Side-chain changes in a minibinder against thioredoxin

The target was thioredoxin from Betaproteobacteria: MSISPQLSPTQPAIQGVVACLCAGWCTTCEAFRPAFAALAQAHPEWRFVWVDIEDHADALETAPGGAPDIDNFPTLLLSQPGGQGFWGTILPQAPLVERLLRQGEQGRLPRLTQAGLAEVVTALAESPDCQP

The starting minibinder had the sequence: SEEEERLLREFDEFLERAAREIVEAAREIRERQGEEAERKFLRWMFRKYRRSEDFRELFERMQRHSGLSASELVDELVEYYDRNRERYVRLLRQ

Predicted complex (target, then binder):
């Protein structure tokens, strides 16, 4: 008898990366994080990343053009291997994130212009404090 | 210097009239999460406002006077805020 197979950290996320960029002082972000974590468990075909923009400021500065200007939280980044994605402020609601995931799965997301930022954020997926 | 003092008076006026919400939010964040969280909020807020019409011209003049980079000036303004925080918080009660 076995407990469910663990999700392997070495298996690639077929669809891409979805990252929530937030700040630790932002109470809206902290309230949203549990829902974001639940989405991660429900959608293993995506790699979910949680990025505190102050804690990871040095890494974000390595993106072409420097760290992004984020005026509102949460800000969501989706990045797919073919160069499609999404960048923008969202309402902190799981169904809105799921709609974007479905659009990506259907090939309906536009080209992402923030490819360099997406590479930095994808690398942050390896950090223990960036887990959803 | 007289120019520095004038620029800092304009910054004080910005905080007292145009950005009372910054002072109130900073106070609440400090109470809830401590000094480090407050400083992070202020850095983000001043970086945001330096791009706005309300603060951009003052920030540029402060940069020219000081010779500091934008990041260095934001850090200096956070330190200046910290030294003057009780005065700003007192003004919220008026």
């Amino acid at each position: 008898m076995s407990i469910s197979p663990q999700l392997s950290p070495t298996q690639p996320a077929i669809q891409g990366v979805v990252a929530c960029l937030c700040a630790g002082w932002c109470t809206t972000c902290e309230a949203f994080r549990p829902a974001f974590a639940a989405l991660a468990q429900a959608h293993p075909e995506w790699r979910f990343v949680w990025v505190d923009i102050e804690d990871h400021a040095d890494a974000l500065e390595t993106a072409p053009g420097g760290a992004p200007d984020i005026d509102n939280f949460p800000t969501l980044l989706l990045s797919q291997p073919g160069g499609q994605g999404f960048w923008g402020t969202i309402l902190p609601q799981a169904p809105l994130v799921e709609r974007l995931l479905r659009q990506g799965e259907q090939g309906r997301l536009p080209r992402l212009t923030q490819a360099g930022l997406a590479e930095v954020v994808t690398a942050l997926a390896e950090s223990p404090d960036c887990q959803p | 210097s007289e120019e520095e003092e004038r620029l800092l008076r304009e910054f004080d006026e910005f905080l007292e009239r145009a950005a009372r919400e910054i002072v109130e939010a900073a106070r609440e964040i400090r109470e809830r999460q401590g000094e480090e969280a407050e400083r992070k909020f202020l850095r983000w807020m001043f970086r945001k406002y330096r791009r706005s019409e309300d603060f951009r011209e003052l920030f540029e003049r402060m940069q020219r006077h000081s010779g500091l980079s934008a990041s260095e000036l934001v850090d200096e303004l956070v330190e200046y805020y910290d030294r003057n925080r009780e005065r700003y918080v007192r003004l919220l009660r008026q």

All structures and changes in binding described here were predicted, not measured.

The first mutant was Q33→T + K40→S + F41→R + K48→G. Binder residues Q33 and F41 lay against target W25, K40 formed a salt bridge with target D55, and K48 hydrogen-bonded to the target's D71 backbone. With these changes installed, the binder was predicted to be far inferior to its parent, the best design so far. No reliable complex emerged, probably because nonpolar packing and polar anchors were removed together.

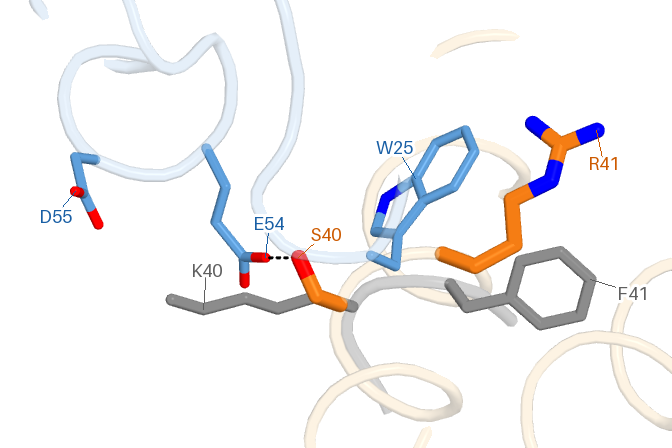
K40→S and F41→R near target W25, E54 and D55, with old side chains gray, new ones orange and target residues blue. These views use one predicted model apiece and draw its polar contacts as dashes; the text counts only contacts that most of the models share.

In Q33→F + W44→F + Y49→L + L77→F, the replaced Q33 had hydrogen-bonded to the target's G24 backbone. W44 had touched target W25, D71 and F73 and bonded to the I70 backbone, while Y49 and L77 had no stable contacts. This sequence was predicted to bind far more loosely, and its placement was uncertain. Phenylalanine's side chain could supply neither hydrogen bond, which may have contributed.

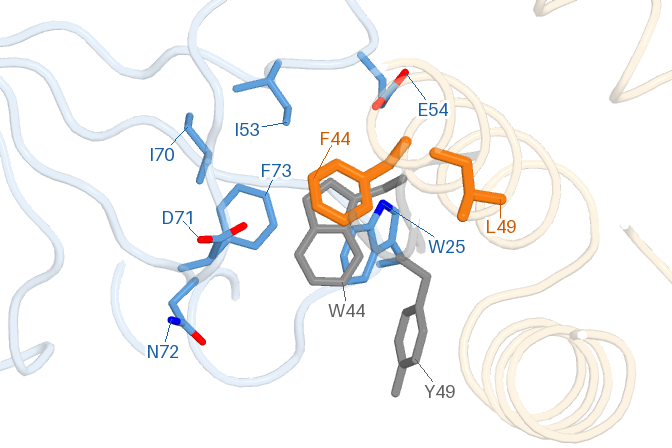
W44→F and Y49→L, with target W25, I70, D71 and F73.

The mutant I29→L + R32→F + K40→R + F41→E altered residues touching target W25 (I29, R32, F41), T27 (R32), and E54 and D55 (K40). Carrying these changes, the binder was computed to bind much worse than the parent. It found no dependable position, and a carboxylate beside the target's tryptophan ring was one plausible cause.

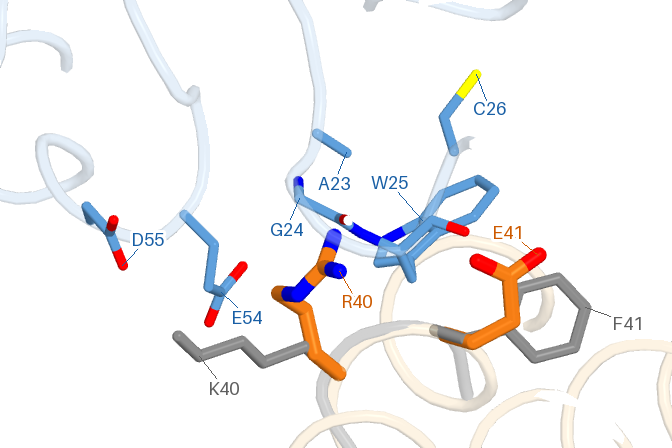
K40→R and F41→E laid onto the parent's pose, near target W25, E54 and D55.

Next came F41→Y + R43→Q + R47→K + R51→K. F41 packed against target W25, R43 grazed E54, R47 had no regular partner, and R51 paired with D69 and D71. The predicted result was an inferior binder. Y41 preserved the packing, but K51 paired only with target D69, and binder K48 no longer packed against D71. Arginine's broad guanidinium group may span neighboring carboxylates better than lysine's amine.

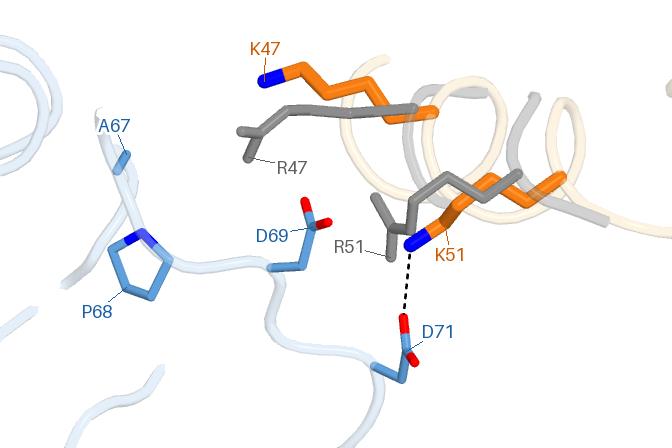
R51→K and R47→K, with target D69 and D71.

The pair Q33→L + R51→K replaced the glutamine at target G24 and W25 and the arginine at target D69 and D71. The sequence was expected to bind far more loosely, with no trustworthy docking arrangement. Since K51 had allowed docking in the previous mutant, suspicion fell on leucine, which lacks glutamine's hydrogen-bonding amide.

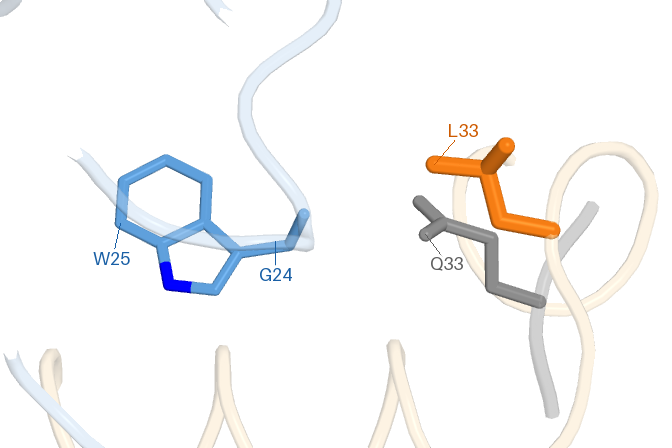
Q33→L beside target G24 and W25.

In R32→T + R43→Q, one arginine had bonded to the target's W25 backbone and rested on T27, and the other had brushed E54. The mutant bound much worse than the parent in the model, and its position was unresolved. Q43 had been compatible with docking earlier, so the short reach of T32 was the likelier problem.

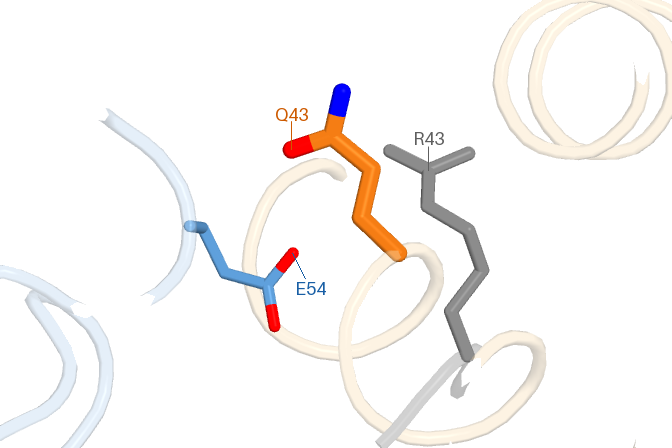
R43→Q beside target E54.

The mutant A37→F + K40→F replaced an alanine just within reach of target W25 and the lysine against target E54 and D55. With both installed, the binder was predicted to be far inferior. No convincing complex formed. An aromatic ring cannot replace a salt bridge, and the added bulk may have crowded the interface.

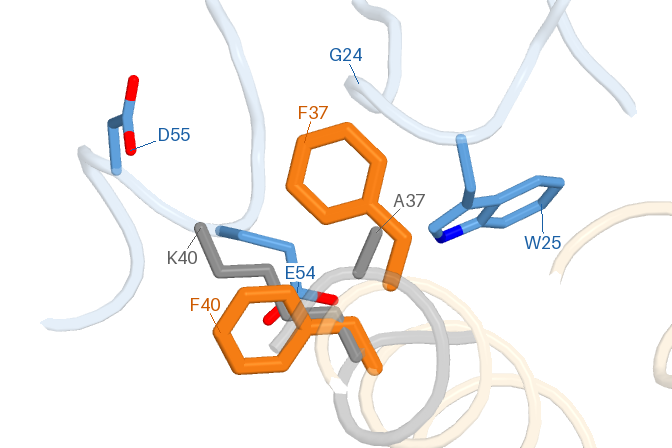
A37→F and K40→F near target G24, W25, E54 and D55.

The changes R9→E + A18→N lay in the binder's first helix, where neither residue had a lasting target contact. This sequence was predicted to bind more tightly and became the parent. The new residues also stayed clear of the target, so direct contacts did not explain the gain.

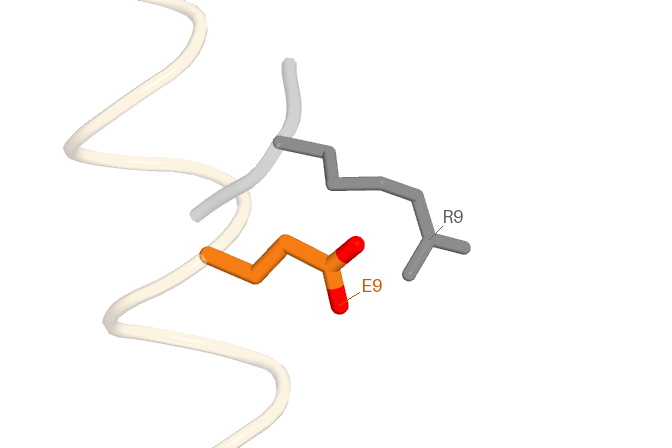
R9→E, with no target residue close enough to draw.

In D12→A + W44→Y, D12 lay outside the interface, whereas W44 packed against target W25, D71 and F73. Carrying this pair, the binder was predicted to bind worse than the parent. Y44 kept W25, F73 and the bond to the target's I70 backbone, exchanging D71 for I53 and E54, while binder K48 gained a salt bridge to D71. These contacts offered no clear reason for the decline.

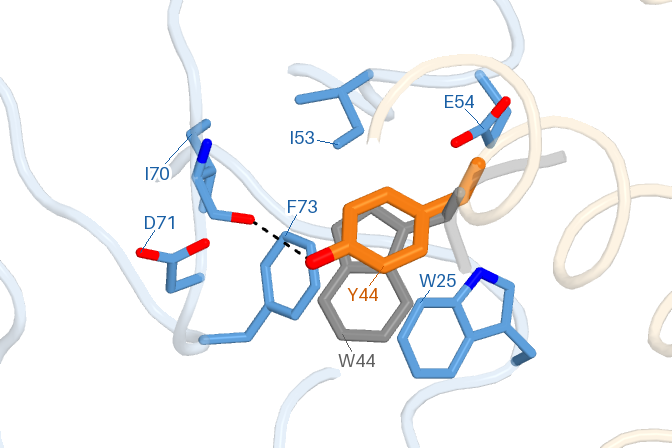
W44→Y among target W25, I53, E54, I70, D71 and F73.

The mutant Q33→K + F41→L + R43→Q + R47→L changed the glutamine and phenylalanine on target W25, along with arginines that in this parent both paired with target E54. The computed binder was far inferior and could not be placed reliably. Lost salt bridges and poorer packing around the tryptophan may both have mattered.

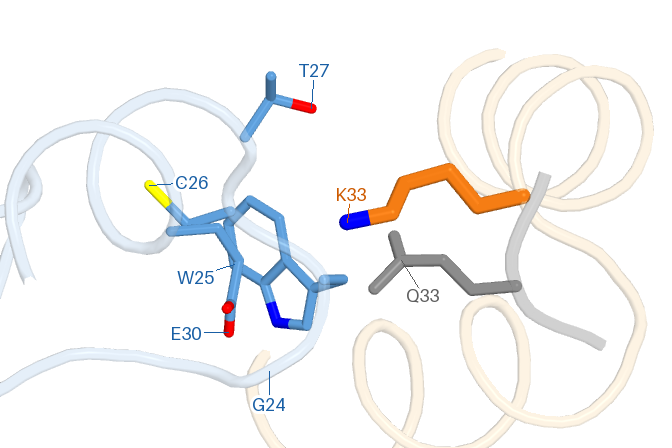
Q33→K near target G24, W25 and T27.

In R32→H + F41→A + R43→K + K48→R, the original residues touched target W25 and T27 (R32), W25 (F41), E54 (R43) and D71 (K48). The sequence was predicted to bind far more loosely, without a well-defined complex. Positions 43 and 48 stayed positive, which suggested that the smaller side chains beside target W25 were more costly.

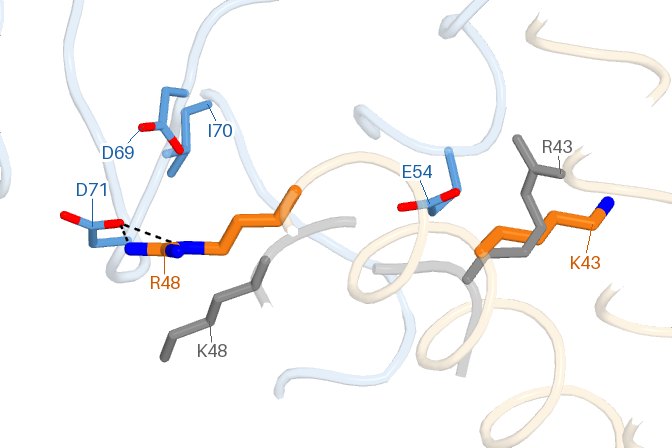
K48→R and R43→K near target E54, D69 and D71.

The next mutant was E10→R + A37→L + W44→Y + A70→L. Binder E10 and A70 had no persistent contacts, A37 grazed target W25, and W44 lay against W25, D71 and F73. Carrying these changes, the binder was predicted to bind better, and it became the parent. L37 packed on target G24, L70 on E61, and Y44 on W25, I53 and F73, still bonding to the I70 backbone. Binder K40 gained contacts with target W25 and D52, although Q33 lost its bond to G24. Because Y44 had also appeared in a poorer mutant, the leucines' added packing was a plausible but unisolated source of the gain.

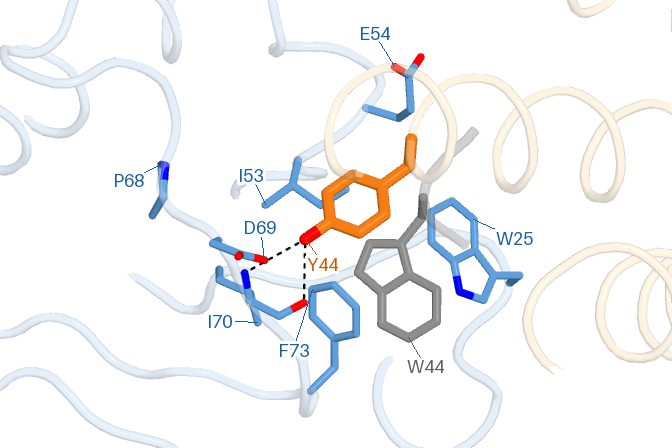
W44→Y with target W25, I53, I70 and F73.

In R27→E + M45→E + E53→P + H65→E, none of the original binder residues touched the target consistently. With these installed, the binder was predicted to be superior and became the parent. The new residues made no favorable contacts, and E45 even sat near the like charge of target D71. Elsewhere, binder Y44 and K48 gained bonds to the target's P68 and I70 backbones, respectively, and R50 packed on E61, while R51 lost its pairing with E61. The benefit may have been indirect, perhaps through proline stiffening a binder loop.

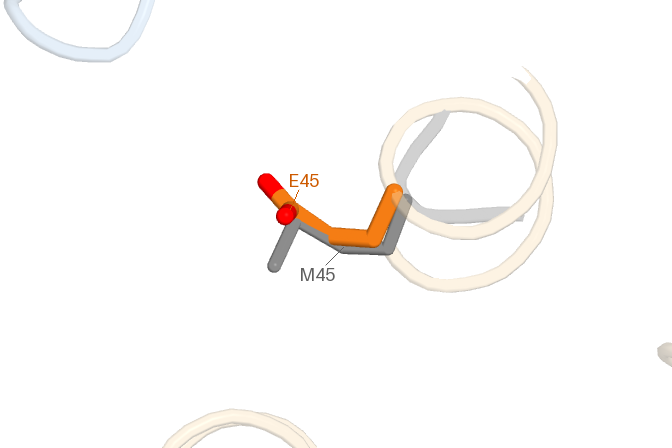
M45→E, with no target residue close enough to draw.

The mutant I29→D + R43→H + R51→N + S71→L altered further interface positions. I29 packed on target W25, R43 paired with E54, R51 held D69 and the G65 and A67 backbones, and binder S71 bonded to D58. This sequence was predicted to bind far more loosely. D29 scarcely reached target W25, H43 and N51 made hydrogen bonds in place of salt bridges, and L71 merely packed on A57 and D58. Binder K40 and R47 also lost salt bridges, so weaker charge pairing probably contributed.

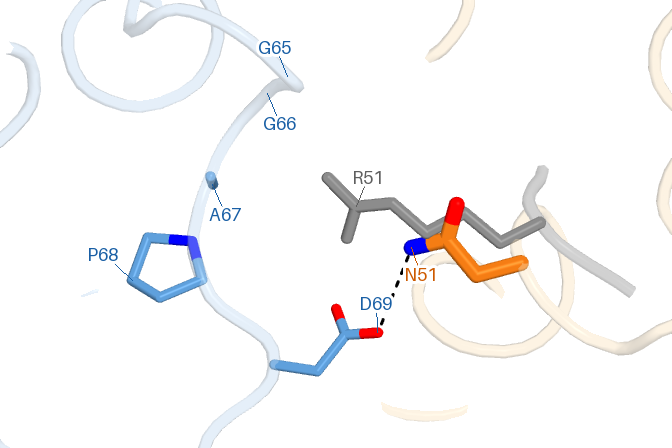
R51→N beside the target loop from G65 to D69.

In Q33→F + L37→A + K40→R + K48→Q, the first three residues had all touched target W25. K40 had also paired with target D52 and D55, and K48 with D71. The mutant was computed to bind much worse than the parent and had no credible docked position. Less leucine packing and the loss of polar anchors were likely contributors.

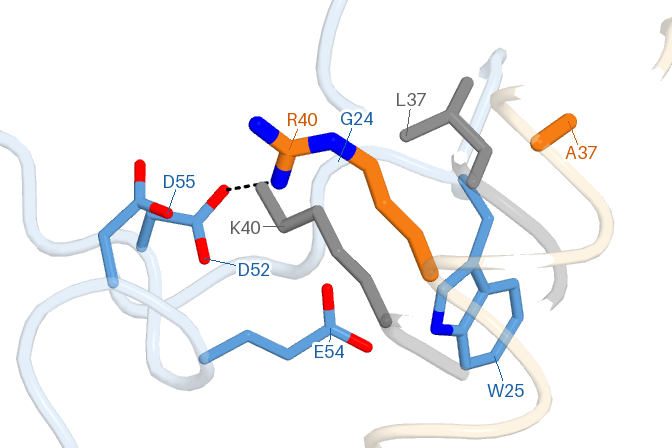
K40→R and L37→A near target G24, W25, D52 and D55.

In R20→E + L37→A + Y44→F + S71→D, R20 lay outside the interface and L37 covered target G24 and W25. Y44 bonded to the target's P68 and I70 backbones, and S71 to D58. The predicted binder was inferior, and it shifted on the target. A37 only skimmed W25, F44 packed without hydrogen bonding, and the new aspartate had no stable partner. The missing hydroxyls and smaller residue 37 may have loosened the fit.

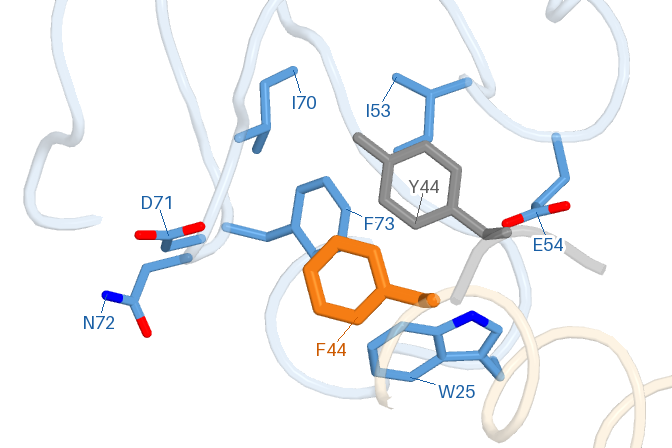
Y44→F among target W25, I53, I70, D71 and F73.

The mutant I29→L + F41→L + R43→H + Y44→F changed three residues packed on target W25 and the arginine paired with target E54. The sequence was predicted to bind far more loosely, and no reliable complex emerged. H43 and F44 had each appeared in docked mutants, so the reshaped packing at 29 and 41 was suspect, though the effects may have accumulated.

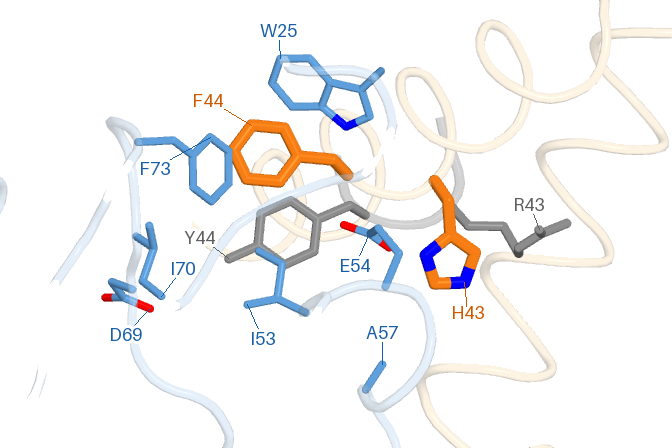
Y44→F and R43→H near target W25, E54, I70 and F73.

The best design therefore carried R9→E + E10→R + A18→N + R27→E + A37→L + W44→Y + M45→E + E53→P + H65→E + A70→L. It had a confidently modelled interface and was predicted to bind far better than the starting design.

Its sequence was: SEEEERLLERFDEFLERNAREIVEAAEEIRERQGEELERKFLRYEFRKYRRSPDFRELFERMQRESGLSLSELVDELVEYYDRNRERYVRLLRQ

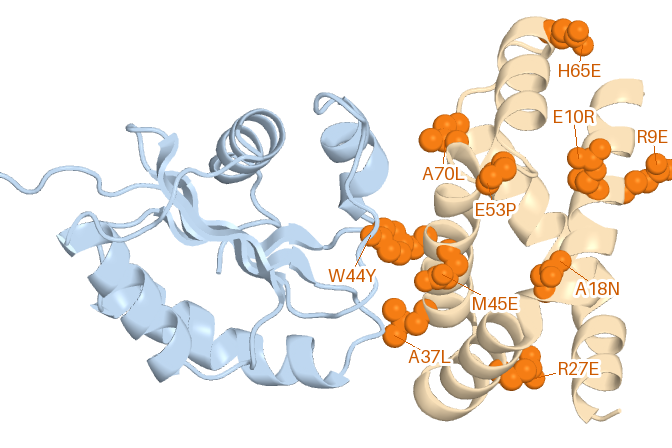
The final complex, with the target pale blue, the binder pale orange and side chains that differ from the start as orange spheres.

Since changes always came in groups, the preferences at single positions remained inferences. The predictions favored enclosing target W25 with nonpolar binder residues I29, L37 and aromatic F41, alongside Q33, whose amide could bond to the target backbone. At binder position 44 they favored an aromatic ring with a hydrogen-bond donor, tyrosine in the best design, reaching target W25, I53, F73 and the I70 backbone.

Around this core, the predictions favored long, positive binder side chains facing the target's acids: K40 at D52 and D55, R43 at E54, R47 at D58 and E61, K48 at D71, R50 at E61 and D69, and R51 at D69. Binder L70 added packing on target E61, and S71 offered a hydroxyl to D58. The predictions disfavored mutants that put small or acidic residues beside target W25, removed the donor at 44, neutralized the basic residues, or replaced binder R32, Q33 or K40, even when lysine merely became arginine.